# Reading an Interface Through Its Mutations: A Minibinder Against RecX

The target is the regulatory protein RecX from Ectothiorhodospiraceae, possibly one domain of it. RecX proteins are known for regulating the recombinase RecA.

The target sequence is: MRRNRRRPEDPAEPGDPYADGVRLLARREHSRSELRRKLAHKGHEPEALDEALDRLAAQRYQSDARFVETFVRHRVQQGYGPVRIAAELRERGIGESESEAGIAAAGADWQQLAEEALHRRFGDLPPEDAREWAKRARFLQYRGFSADLVRRALKR

The site is mostly helical and strongly basic, with many arginines and lysines. Among them lie aromatic residues such as Phe67, Phe71, Phe139 and Tyr142, and a few acids, including Glu34, Glu88 and Glu91.

Every structure and every binding outcome here is computed; none is measured in the laboratory.

The binder is an 85-residue minibinder that starts as: EEELEELENEVEFIEEDLKEKEKALLSGGAKKYSPAQKKRLKEIAKRFKELKKKAGKNPKKLKELIKEQKNSLKAFDDYDYDYDQ

Backbone model:
């Protein structure tokens, strides 16, 4: 899909994909797949994109491993569980085995994190009835904790 | 009846996520966001309030609201500062 005269002007197109990649990575870590997608949206040609991404990885500016580590740490700090974190990593192009390894490497106490998320949202008082219990269970599921963790965190 | 309650709970949880993101932008502990990123979050929050009001208790509209807002928040996370702390 080469450029032609009838293609609308794209103000971001003339840039250097390597320099654009450096600017994006300066803000935060990116997976290769996420970075590729952002640079493609800026209008860079596929071959130039791949060359820039290869350079960024070779120079260690871009690293999937660092992205996973940083992403997982941040999501854990926000109170998200492993099911949601895995789904978010997949959307950013991280394969299942690398995702599982990165989540495990965080060394998080998922039971404690689920309990902390409950405390932060609902306080220390036990649920008043079965309906409140179910709402709290759905909240933990929304945060990405497994059914087993939900049950244990709610002590049922 | 239980489906409606589950949808309403999820809308509430999404609203809480929006508030947490807005708080993070105002806290001052993060690197400077671009004006475009701040504008994007305000647009997402405004759109959420509009769709929530229009949806009322209509399960079909609540499902559409939830889907749209989850996608919007995922796209916003691609731009945010959350990993620079």
């Amino acid at each position: 899909m080469r450029r032609n005269r009838r293609r609308p002007e794209d103000p971001a197109e003339p840039g250097d994909p390597y320099a654009d990649g450096v600017r994006l990575l300066a803000r935060r870590e990116h997976s290769r797949s996420e970075l590729r997608r952002k640079l493609a949206h800026k209008g860079h040609e596929p071959e130039a994109l791949d060359e820039a991404l290869d350079r960024l990885a070779a120079q260690r500016y871009q690293s999937d491993a660092r992205f996973v580590e940083t992403f997982v740490r941040h999501r854990v700090q926000q109170g998200y569980g492993p099911v949601r974190i895995a789904a978010e990593l997949r959307e950013r192009g991280i394969g299942e085995s690398e995702s599982e390894a990165g989540i495990a490497a965080a060394g998080a106490d998922w039971q404690q994190l689920a309990e902390e998320a409950l405390h932060r949202r609902f306080g220390d008082l036990p649920p008043e009835d079965a309906r409140e219990w179910a709402k709290r269970a759905r909240f933990l599921q929304y945060r990405g904790f497994s059914a087993d963790l939900v049950r244990r965190a709610l002590k049922r | 009846e239980e489906e409606l309650e589950e949808l309403e709970n999820e809308v509430e949880f999404i609203e809480e996520d929006l508030k947490e993101k807005e708080k993070a932008l105002l806290s001052g502990g993060a690197k400077k966001y671009s004006p475009a990123q701040k504008k994007r979050l305000k647009e997402i929050a405004k759109r959420f309030k509009e769709l929530k009001k229009k949806a009322g208790k209509n399960p079909k509209k609540l499902k559409e609201l939830i889907k749209e807002q989850k996608n919007s928040l995922k796209a916003f996370d691609d731009y945010d500062y959350d990993y620079d702390q």

Two of its helices meet the target. On helix 1, Glu5, Glu12, Glu16, Asp17 and Glu20 form salt bridges with target arginines and lysines, while Phe13 packs against Lys135, Arg138, Phe139 and Tyr142. On helix 3, Lys74 pairs with the target's Glu91 and Asp78 with its Arg92. Each variant below is built on the best design so far and compared with it.

## 1. Asp78 to Tyr, Asp84 to Val

Is complex formation with the target favoured or disfavoured by Asp78 to Tyr on helix 3 together with Asp84 to Val in the loop after it?

Result: Neither; predicted binding is about the same, and the starting design remains the best design so far. Asp78 pairs with the target's Arg92 but sits close to Glu34, a like charge. Tyr78 gives up the salt bridge, packs on Glu34 and Lys38, and hydrogen-bonds to the backbone of Glu34. These changes may roughly cancel. Residue 84 has no steady contact either way.

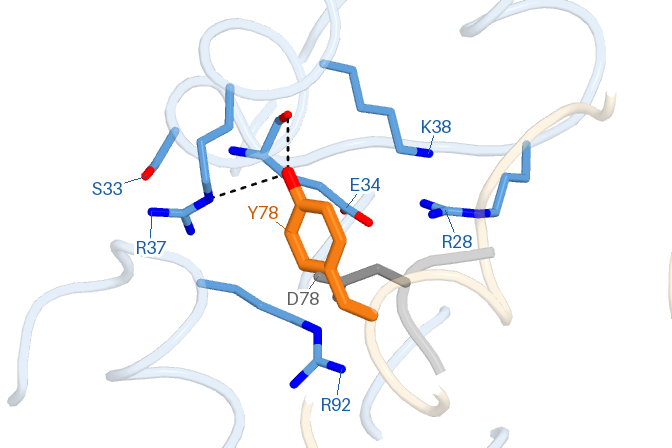
Asp78 to Tyr, shown with target residues including Glu34, Lys38 and Arg92; the old side chain is gray, the new one orange and the target's residues blue. Throughout, dashed lines are the polar contacts of just the one model drawn; the description keeps to bonds found in a majority of the models.

## 2. Glu5 to Arg, Lys70 to Gln, Asp77 to Leu, Asp78 to Glu

Is the variant with Glu5 to Arg on helix 1, and Lys70 to Gln, Asp77 to Leu and Asp78 to Glu on helix 3, an improvement over the best design so far?

Result: No, it is predicted to be a step backward, and none of the four mutations is kept. Glu5 starts out paired with the target's Arg131, and Asp78 with Arg92. The variant's modelled pose is too uncertain to read new contacts from. One plausible factor is that Arg5 places positive charge near a basic surface, but the four mutations cannot be separated.

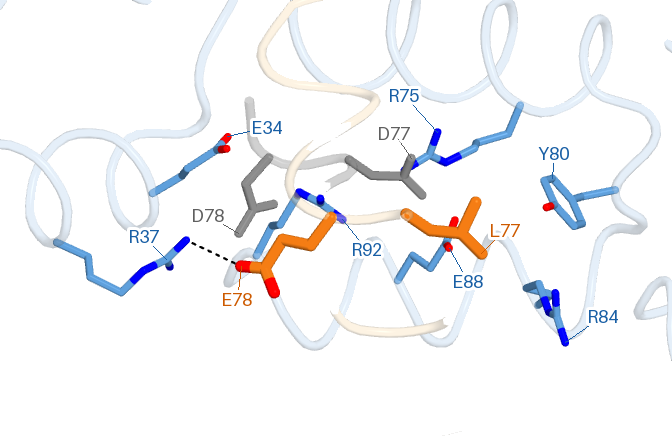
Asp78 to Glu and Asp77 to Leu, with target residues including Glu34, Arg75, Tyr80 and Arg92.

## 3. Glu12 to Ile

Does the variant with Glu12 to Ile, a single mutation on helix 1, bind the target more tightly or more loosely than the best design so far?

Result: Far more loosely, by prediction, so Glu12 stays. Glu12 forms salt bridges with two target residues, Arg121 and Lys135. Isoleucine has no charge to offer either of them, which probably explains much of the loss. The model gives no reliable placement for the new side chain.

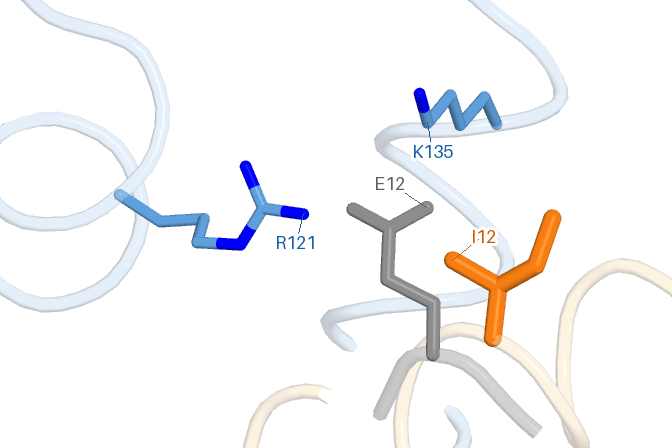
Glu12 to Ile, with the target's Arg121 and Lys135.

## 4. Asp78 to Gln

Is complex formation favoured or disfavoured by Asp78 to Gln on helix 3, made alone?

Result: Neither; the variant is predicted to bind about as well, and the best design so far is unchanged. The computed pose shifts, and the binder's Gln78 now hydrogen-bonds to the target's own Gln78. The salt bridge to Arg92 is gone, but so is the negative charge near Glu34. That trade may explain the even outcome.

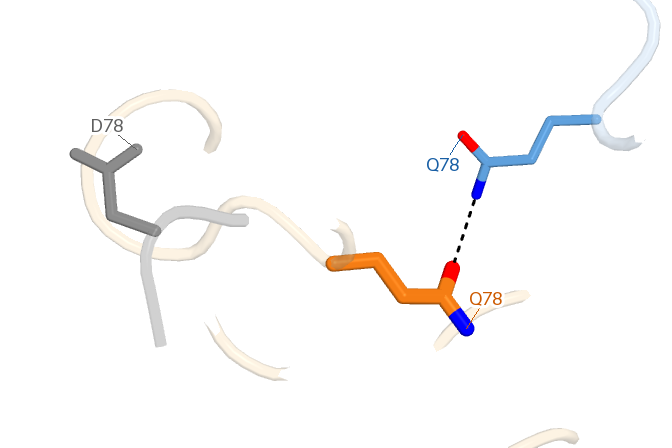
Asp78 to Gln, with the target's Gln78; the old binder is laid onto the new pose.

## 5. Phe13 to Leu, Gln37 to Met, Asp80 to Ala, Asp84 to Leu

Is the variant with Phe13 to Leu on helix 1, Gln37 to Met on helix 2, Asp80 to Ala on helix 3 and Asp84 to Leu in the final loop an improvement over the best design so far?

Result: No, it is predicted to be on par, and nothing is carried forward. Leu13 still packs on the target's Arg138, Phe139 and Tyr142 but loses Lys135. Leu84 gains packing on His74. The pose shifts as well: Glu12 loses its salt bridge with Arg121, while Lys21 and Asp77 gain hydrogen bonds to Tyr80. Gains and losses appear to balance, without showing what each mutation does.

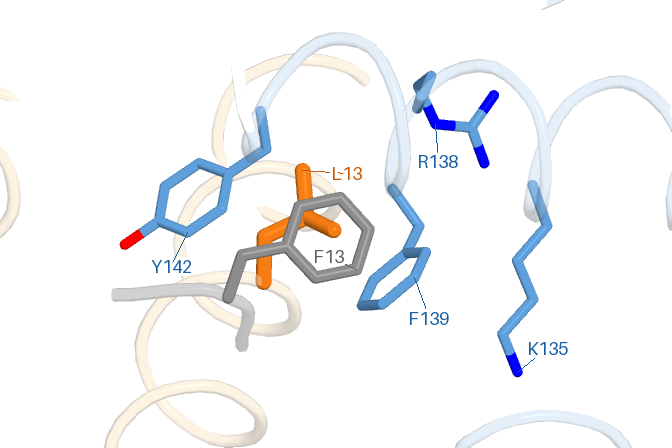
Phe13 to Leu, with the target's Lys135, Arg138, Phe139 and Tyr142.

## 6. Glu16 to Phe, Lys61 to Leu, Tyr81 to Phe

Does the variant with Glu16 to Phe on helix 1, and Lys61 to Leu and Tyr81 to Phe on helix 3, bind more tightly or more loosely than the best design so far?

Result: More tightly, by prediction, and all three mutations are carried forward. Glu16 has a salt bridge with the target's Arg121. Phe16 gives that up and packs across Arg120, Arg121 and Phe139. The wider nonpolar contact may more than repay the lost charge pair. Residues 61 and 81 show no steady contact before or after, so their share is unknown.

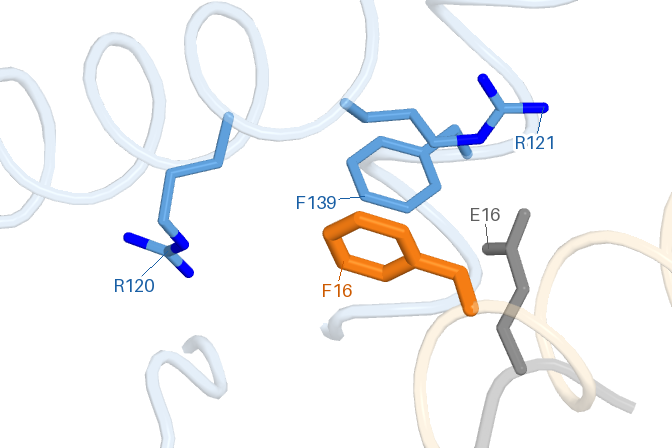
Glu16 to Phe, with the target's Arg120, Arg121 and Phe139.

## 7. Asn9 to Asp

Is complex formation favoured or disfavoured by Asn9 to Asp, a single mutation on helix 1?

Result: Favoured, in the prediction, and Asp9 joins the best design so far. Asn9 only packs on the target's Lys135. Asp9 keeps that packing and adds salt bridges with Lys135 and Arg138, a natural gain for a negative charge on a basic surface. The pose also shifts: Glu6 now packs on Arg138, while Asp78 loses its contact with Arg28.

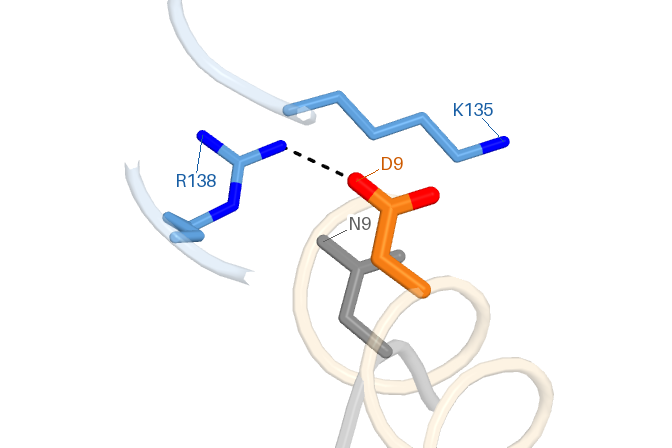
Asn9 to Asp, with the target's Lys135 and Arg138.

## 8. Glu5 to Leu, Glu10 to Thr, Phe13 to Leu

Is the variant with Glu5 to Leu, Glu10 to Thr and Phe13 to Leu, all on helix 1, an improvement over the best design so far?

Result: No, it is predicted to be far worse, and the three mutations are dropped. Leu5 loses the salt bridge with the target's Arg131 and keeps only a slight touch. Thr10 no longer packs on Tyr142. Leu13 holds Phe139 and Tyr142 but loses Lys135 and Arg138. The combined loss of charge and packing fits the outcome, though no single mutation can be blamed.

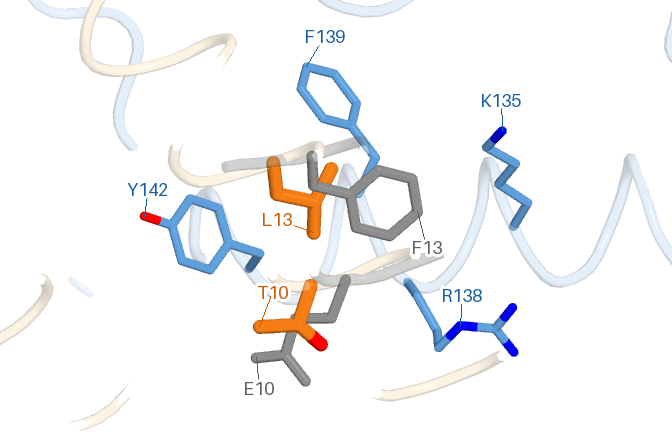
Phe13 to Leu and Glu10 to Thr, with the target's Lys135, Arg138, Phe139 and Tyr142.

## 9. Gln69 to Met, Phe81 to Ile

Does the variant with Gln69 to Met and Phe81 to Ile, both on helix 3, bind more tightly or more loosely than the best design so far?

Result: More tightly, by prediction, and both mutations are carried forward. The contacts do not explain it. Phe81 packs on the target's Arg28, Phe67, Thr70, Phe71 and His74, and Ile81 has no steady contact at all. Residue 69 touches nothing steadily before or after.

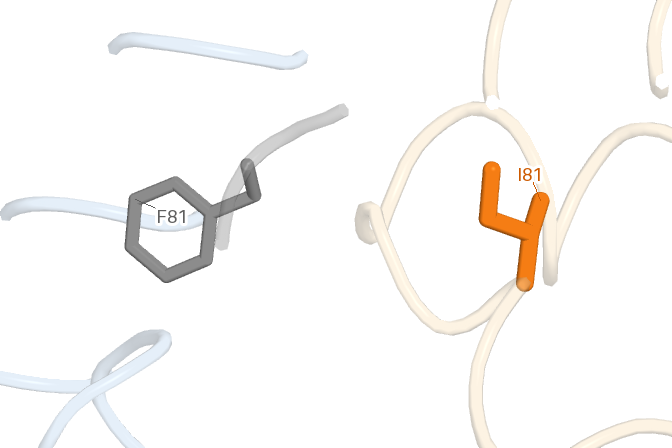
Phe81 to Ile, with the old binder laid onto the new pose; no target residue is close enough to be drawn.

## 10. Glu20 to Pro, Lys31 to Arg

Is complex formation favoured or disfavoured by Glu20 to Pro on helix 1 together with Lys31 to Arg in the loop after it?

Result: Strongly disfavoured, by prediction, and neither mutation is kept. Glu20 makes only a slight contact with the target's Arg120, and residue 31 has no steady contact in either version. So little is lost at the interface that the cause probably lies within the binder: proline tends to disrupt a helix, and helix 1 carries much of the interface.

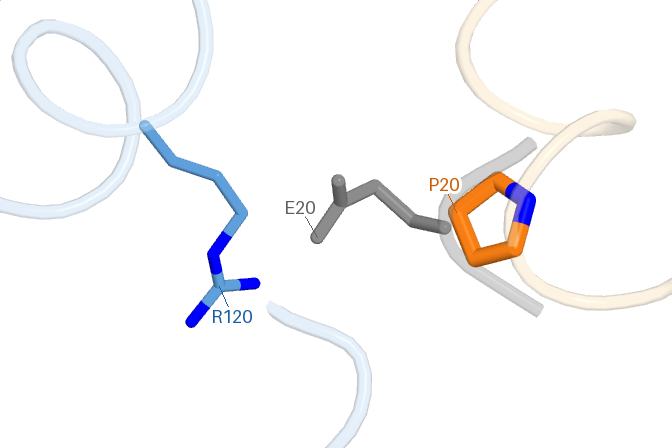
Glu20 to Pro, with the target's Arg120.

## 11. Leu26 to Ala

Is the variant with Leu26 to Ala, near the end of helix 1, an improvement over the best design so far?

Result: No, it is predicted to be on par, and Leu26 stays. Neither leucine nor alanine has a steady contact with the target here, which agrees with the flat outcome.

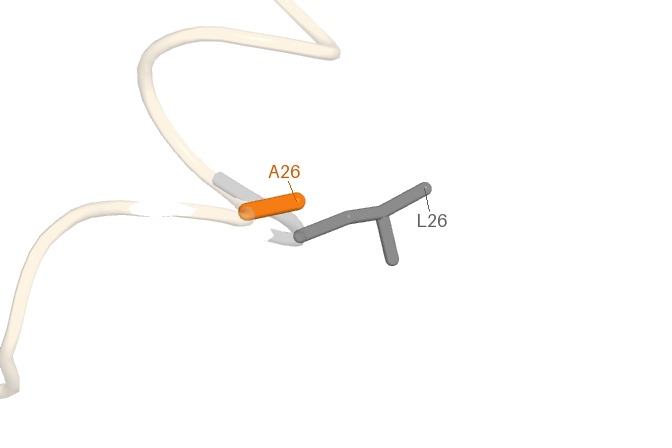
Leu26 to Ala; no target residue is close enough to be drawn.

## 12. Leu18 to Ile, Asp78 to Asn, Asp80 to Ala, Ile81 to Phe

Does the variant with Leu18 to Ile on helix 1, and Asp78 to Asn, Asp80 to Ala and Ile81 to Phe on helix 3, bind more tightly or more loosely than the best design so far?

Result: More tightly, by prediction, and all four mutations are carried forward. Phe81 packs on the target's Phe67, Thr70, Phe71 and His74, where Ile81 has no steady contact. Asn78 trades salt bridges for hydrogen bonds to Arg75 and Arg92. Ala80 gives up salt bridges with Arg28 and Lys38. Both changes remove negative charge near Glu34, which may help, but the four effects cannot be divided.

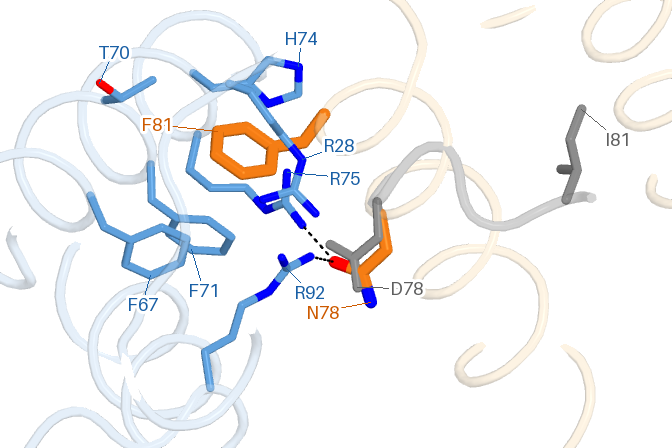
Ile81 to Phe and Asp78 to Asn, with target residues including Phe67, Phe71, His74, Arg75 and Arg92; the old binder is laid onto the new pose.

## 13. Glu5 to Leu, Phe16 to Tyr, Lys21 to Leu, Phe81 to Leu

Is complex formation favoured or disfavoured by Glu5 to Leu, Phe16 to Tyr and Lys21 to Leu on helix 1, plus Phe81 to Leu on helix 3?

Result: Disfavoured, in the prediction, and the best design so far stands. Leu5 packs on the target's Arg131 without a salt bridge. Tyr16 loses Arg120, Leu21 loses the hydrogen bond to Tyr80, and Leu81 keeps only His74. The pose shifts too, and Glu6 and Asp9 lose salt bridges. Fewer charge pairs and less aromatic packing probably both contribute.

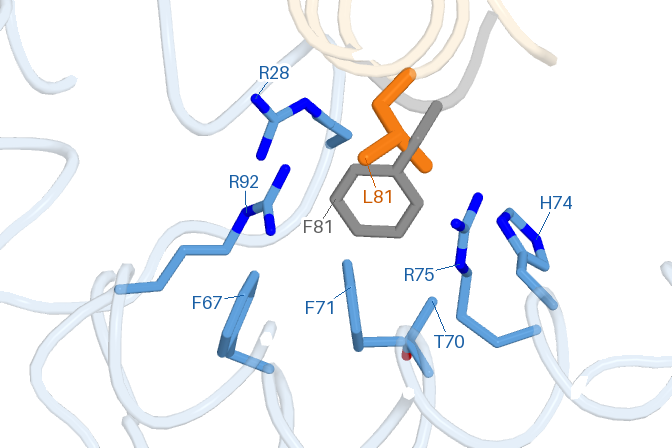
Phe81 to Leu, with target residues including Phe67, Thr70, Phe71 and His74.

## 14. Phe13 to Met, Phe16 to His, Phe81 to Tyr

Is the variant with Phe13 to Met and Phe16 to His on helix 1, and Phe81 to Tyr on helix 3, an improvement over the best design so far?

Result: No, it is predicted to be far worse, and none of the three is kept. Met13 loses the target's Lys135 and Arg138, and His16 keeps only Arg121. Tyr81 still packs well, on Arg28, Phe67, Phe71 and His74. The thinner packing on helix 1 therefore looks the likelier source of trouble, and Asp9 and Asp17 also lose salt bridges there.

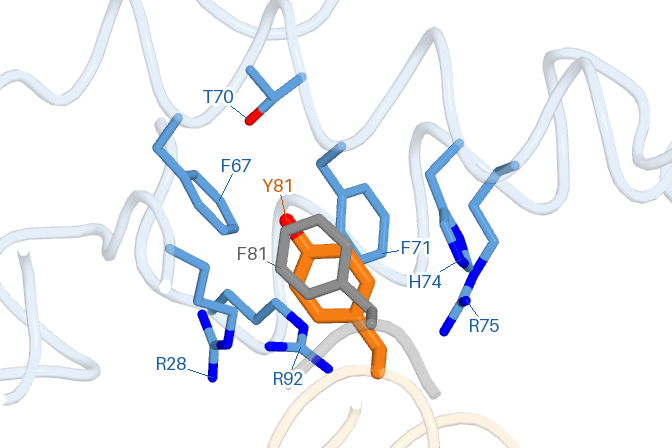
Phe81 to Tyr, with target residues including Arg28, Phe67, Phe71 and His74.

## 15. Asp9 to Glu, Phe13 to Glu, Ile14 to Leu, Asp77 to Gly

Does the variant with Asp9 to Glu, Phe13 to Glu and Ile14 to Leu on helix 1, and Asp77 to Gly on helix 3, bind more tightly or more loosely than the best design so far?

Result: Far more loosely, by prediction, and the mutations are set aside. Before them, Asp9 pairs with the target's Arg131, Lys135 and Arg138, Phe13 and Ile14 pack on Tyr142, and Asp77 pairs with Arg84. The new pose is too uncertain to read. Putting a charge where Phe13 meets aromatic residues may hurt, but the variant does not isolate it.

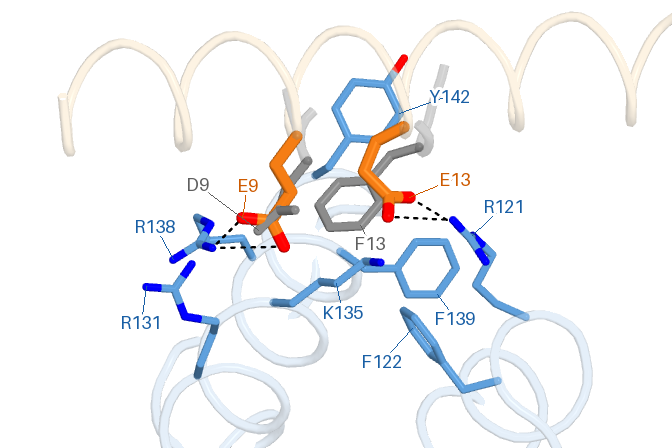
Phe13 to Glu and Asp9 to Glu, with target residues including Arg131, Lys135, Arg138, Phe139 and Tyr142.

## 16. Phe16 to Asp, Asn78 to Asp, Ala80 to Leu, Phe81 to Tyr

Is complex formation favoured or disfavoured by Phe16 to Asp on helix 1, plus Asn78 to Asp, Ala80 to Leu and Phe81 to Tyr on helix 3?

Result: Disfavoured, in the prediction, and nothing is carried forward. Asp16 gains a salt bridge with the target's Arg121 but loses packing on Arg120 and Phe139. Asp78 pairs with Arg75 and Arg92 but lies close to Glu88, a like charge. Tyr81 keeps its packing and adds a hydrogen bond to Thr70. New charge pairs apparently do not make up for what is lost.

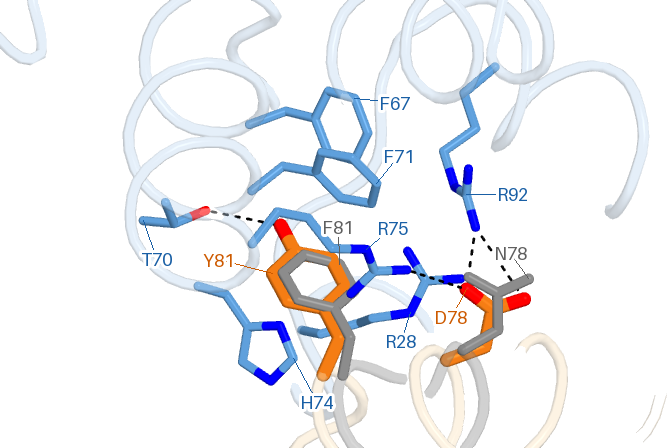
Phe81 to Tyr and Asn78 to Asp, with target residues including Phe67, Thr70, His74, Arg75 and Arg92.

## 17. Glu5 to Gln, Phe13 to Leu, Asp77 to Val, Asp82 to Gly

Is the variant with Glu5 to Gln and Phe13 to Leu on helix 1, and Asp77 to Val and Asp82 to Gly on helix 3, an improvement over the best design so far?

Result: No, it is predicted to be far worse, and the best design so far is unchanged. Three of the mutations remove an acid, and with it salt bridges to the target's Arg131, Arg84, Arg28 and Arg92. Leu13 also loses Lys135 and Arg138. Losing so much negative charge against a basic site is a likely cause, though the pose shifts as well.

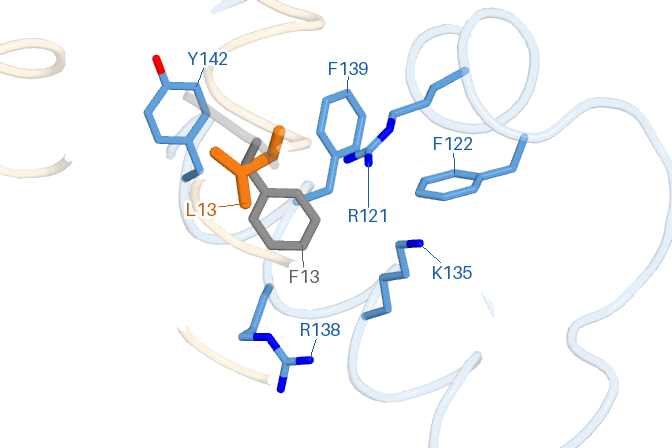
Phe13 to Leu, with target residues including Lys135, Arg138, Phe139 and Tyr142.

## 18. Ala80 to Leu, Phe81 to Leu

Does the variant with Ala80 to Leu and Phe81 to Leu, neighbours on helix 3, bind more tightly or more loosely than the best design so far?

Result: More loosely, by prediction, so Ala80 and Phe81 stay. Leu80 adds only a slight touch on the target's Gln78. Leu81 packs on Arg28, Phe71 and His74 but loses Phe67 and Thr70. Nearby, Asp82 loses its salt bridge with Arg92. Leucine's lack of an aromatic ring may matter here, but the two mutations are not separated.

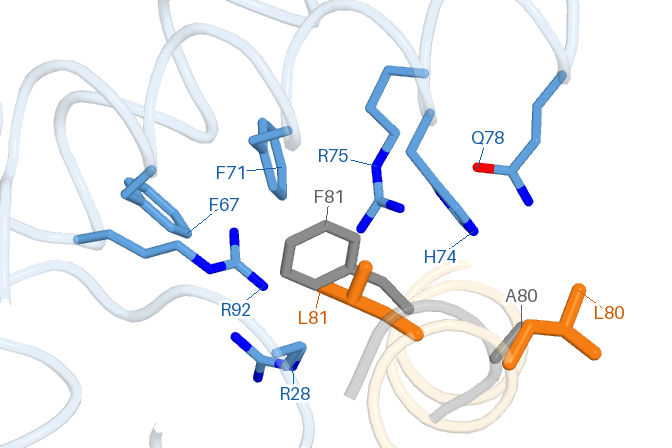
Phe81 to Leu and Ala80 to Leu, with target residues including Phe67, Phe71, His74 and Gln78.

## The final design

The overall best is the variant from trial 12, predicted to bind far better than the starting design. It carries Asn9 to Asp, Glu16 to Phe, Leu18 to Ile, Lys61 to Leu, Gln69 to Met, Asp78 to Asn, Asp80 to Ala and Tyr81 to Phe.

The final sequence is: EEELEELEDEVEFIEFDIKEKEKALLSGGAKKYSPAQKKRLKEIAKRFKELKKKAGKNPKLLKELIKEMKNSLKAFDNYAFDYDQ

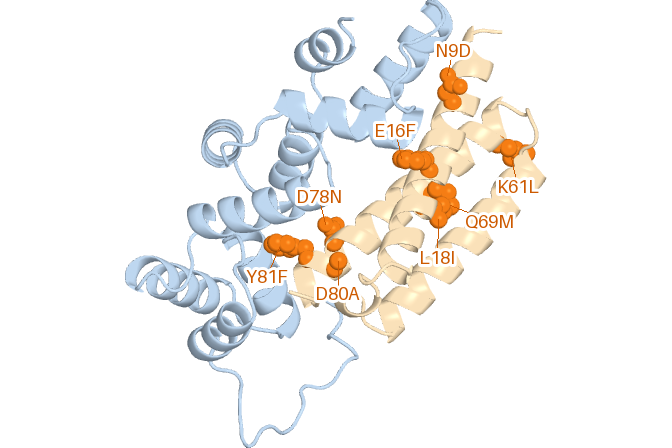
The whole final complex, with the target pale blue, the binder pale orange and the side chains that differ from the start as orange spheres.

## What this target wants from a binder

The predictions favor a helix 1 that is acidic and aromatic by turns. Glu12 and Asp9 have the clearest support, since each is tested alone: an acid at 12 answers the target's Arg121 and Lys135, and an acid at 9 answers Lys135 and Arg138. Glu5, facing Arg131, appears to want its charge too, but its replacements always come with other mutations.

Phenylalanine suits positions 13 and 16, against Phe139 and its basic neighbours. Leucine at 13 is level in one combination and far worse in two others, so that preference is likely rather than proven. At 16, every replacement of phenylalanine falls in a losing group.

On helix 3, the predictions favor asparagine at 78, within a group of mutations, while tyrosine and glutamine there merely match the original aspartate. Phenylalanine at 81 reaches the pocket of Phe67, Phe71 and His74, yet isoleucine also appears in an improved variant, so its value depends on context. Asp77 and Asp82 look worth keeping for their contacts with arginines.

What to avoid, as far as these predictions go, is removing acids that face arginine or lysine, crowding negative charge near Glu34 or Glu88, trimming the aromatic side chains of helix 1, and placing proline within that helix.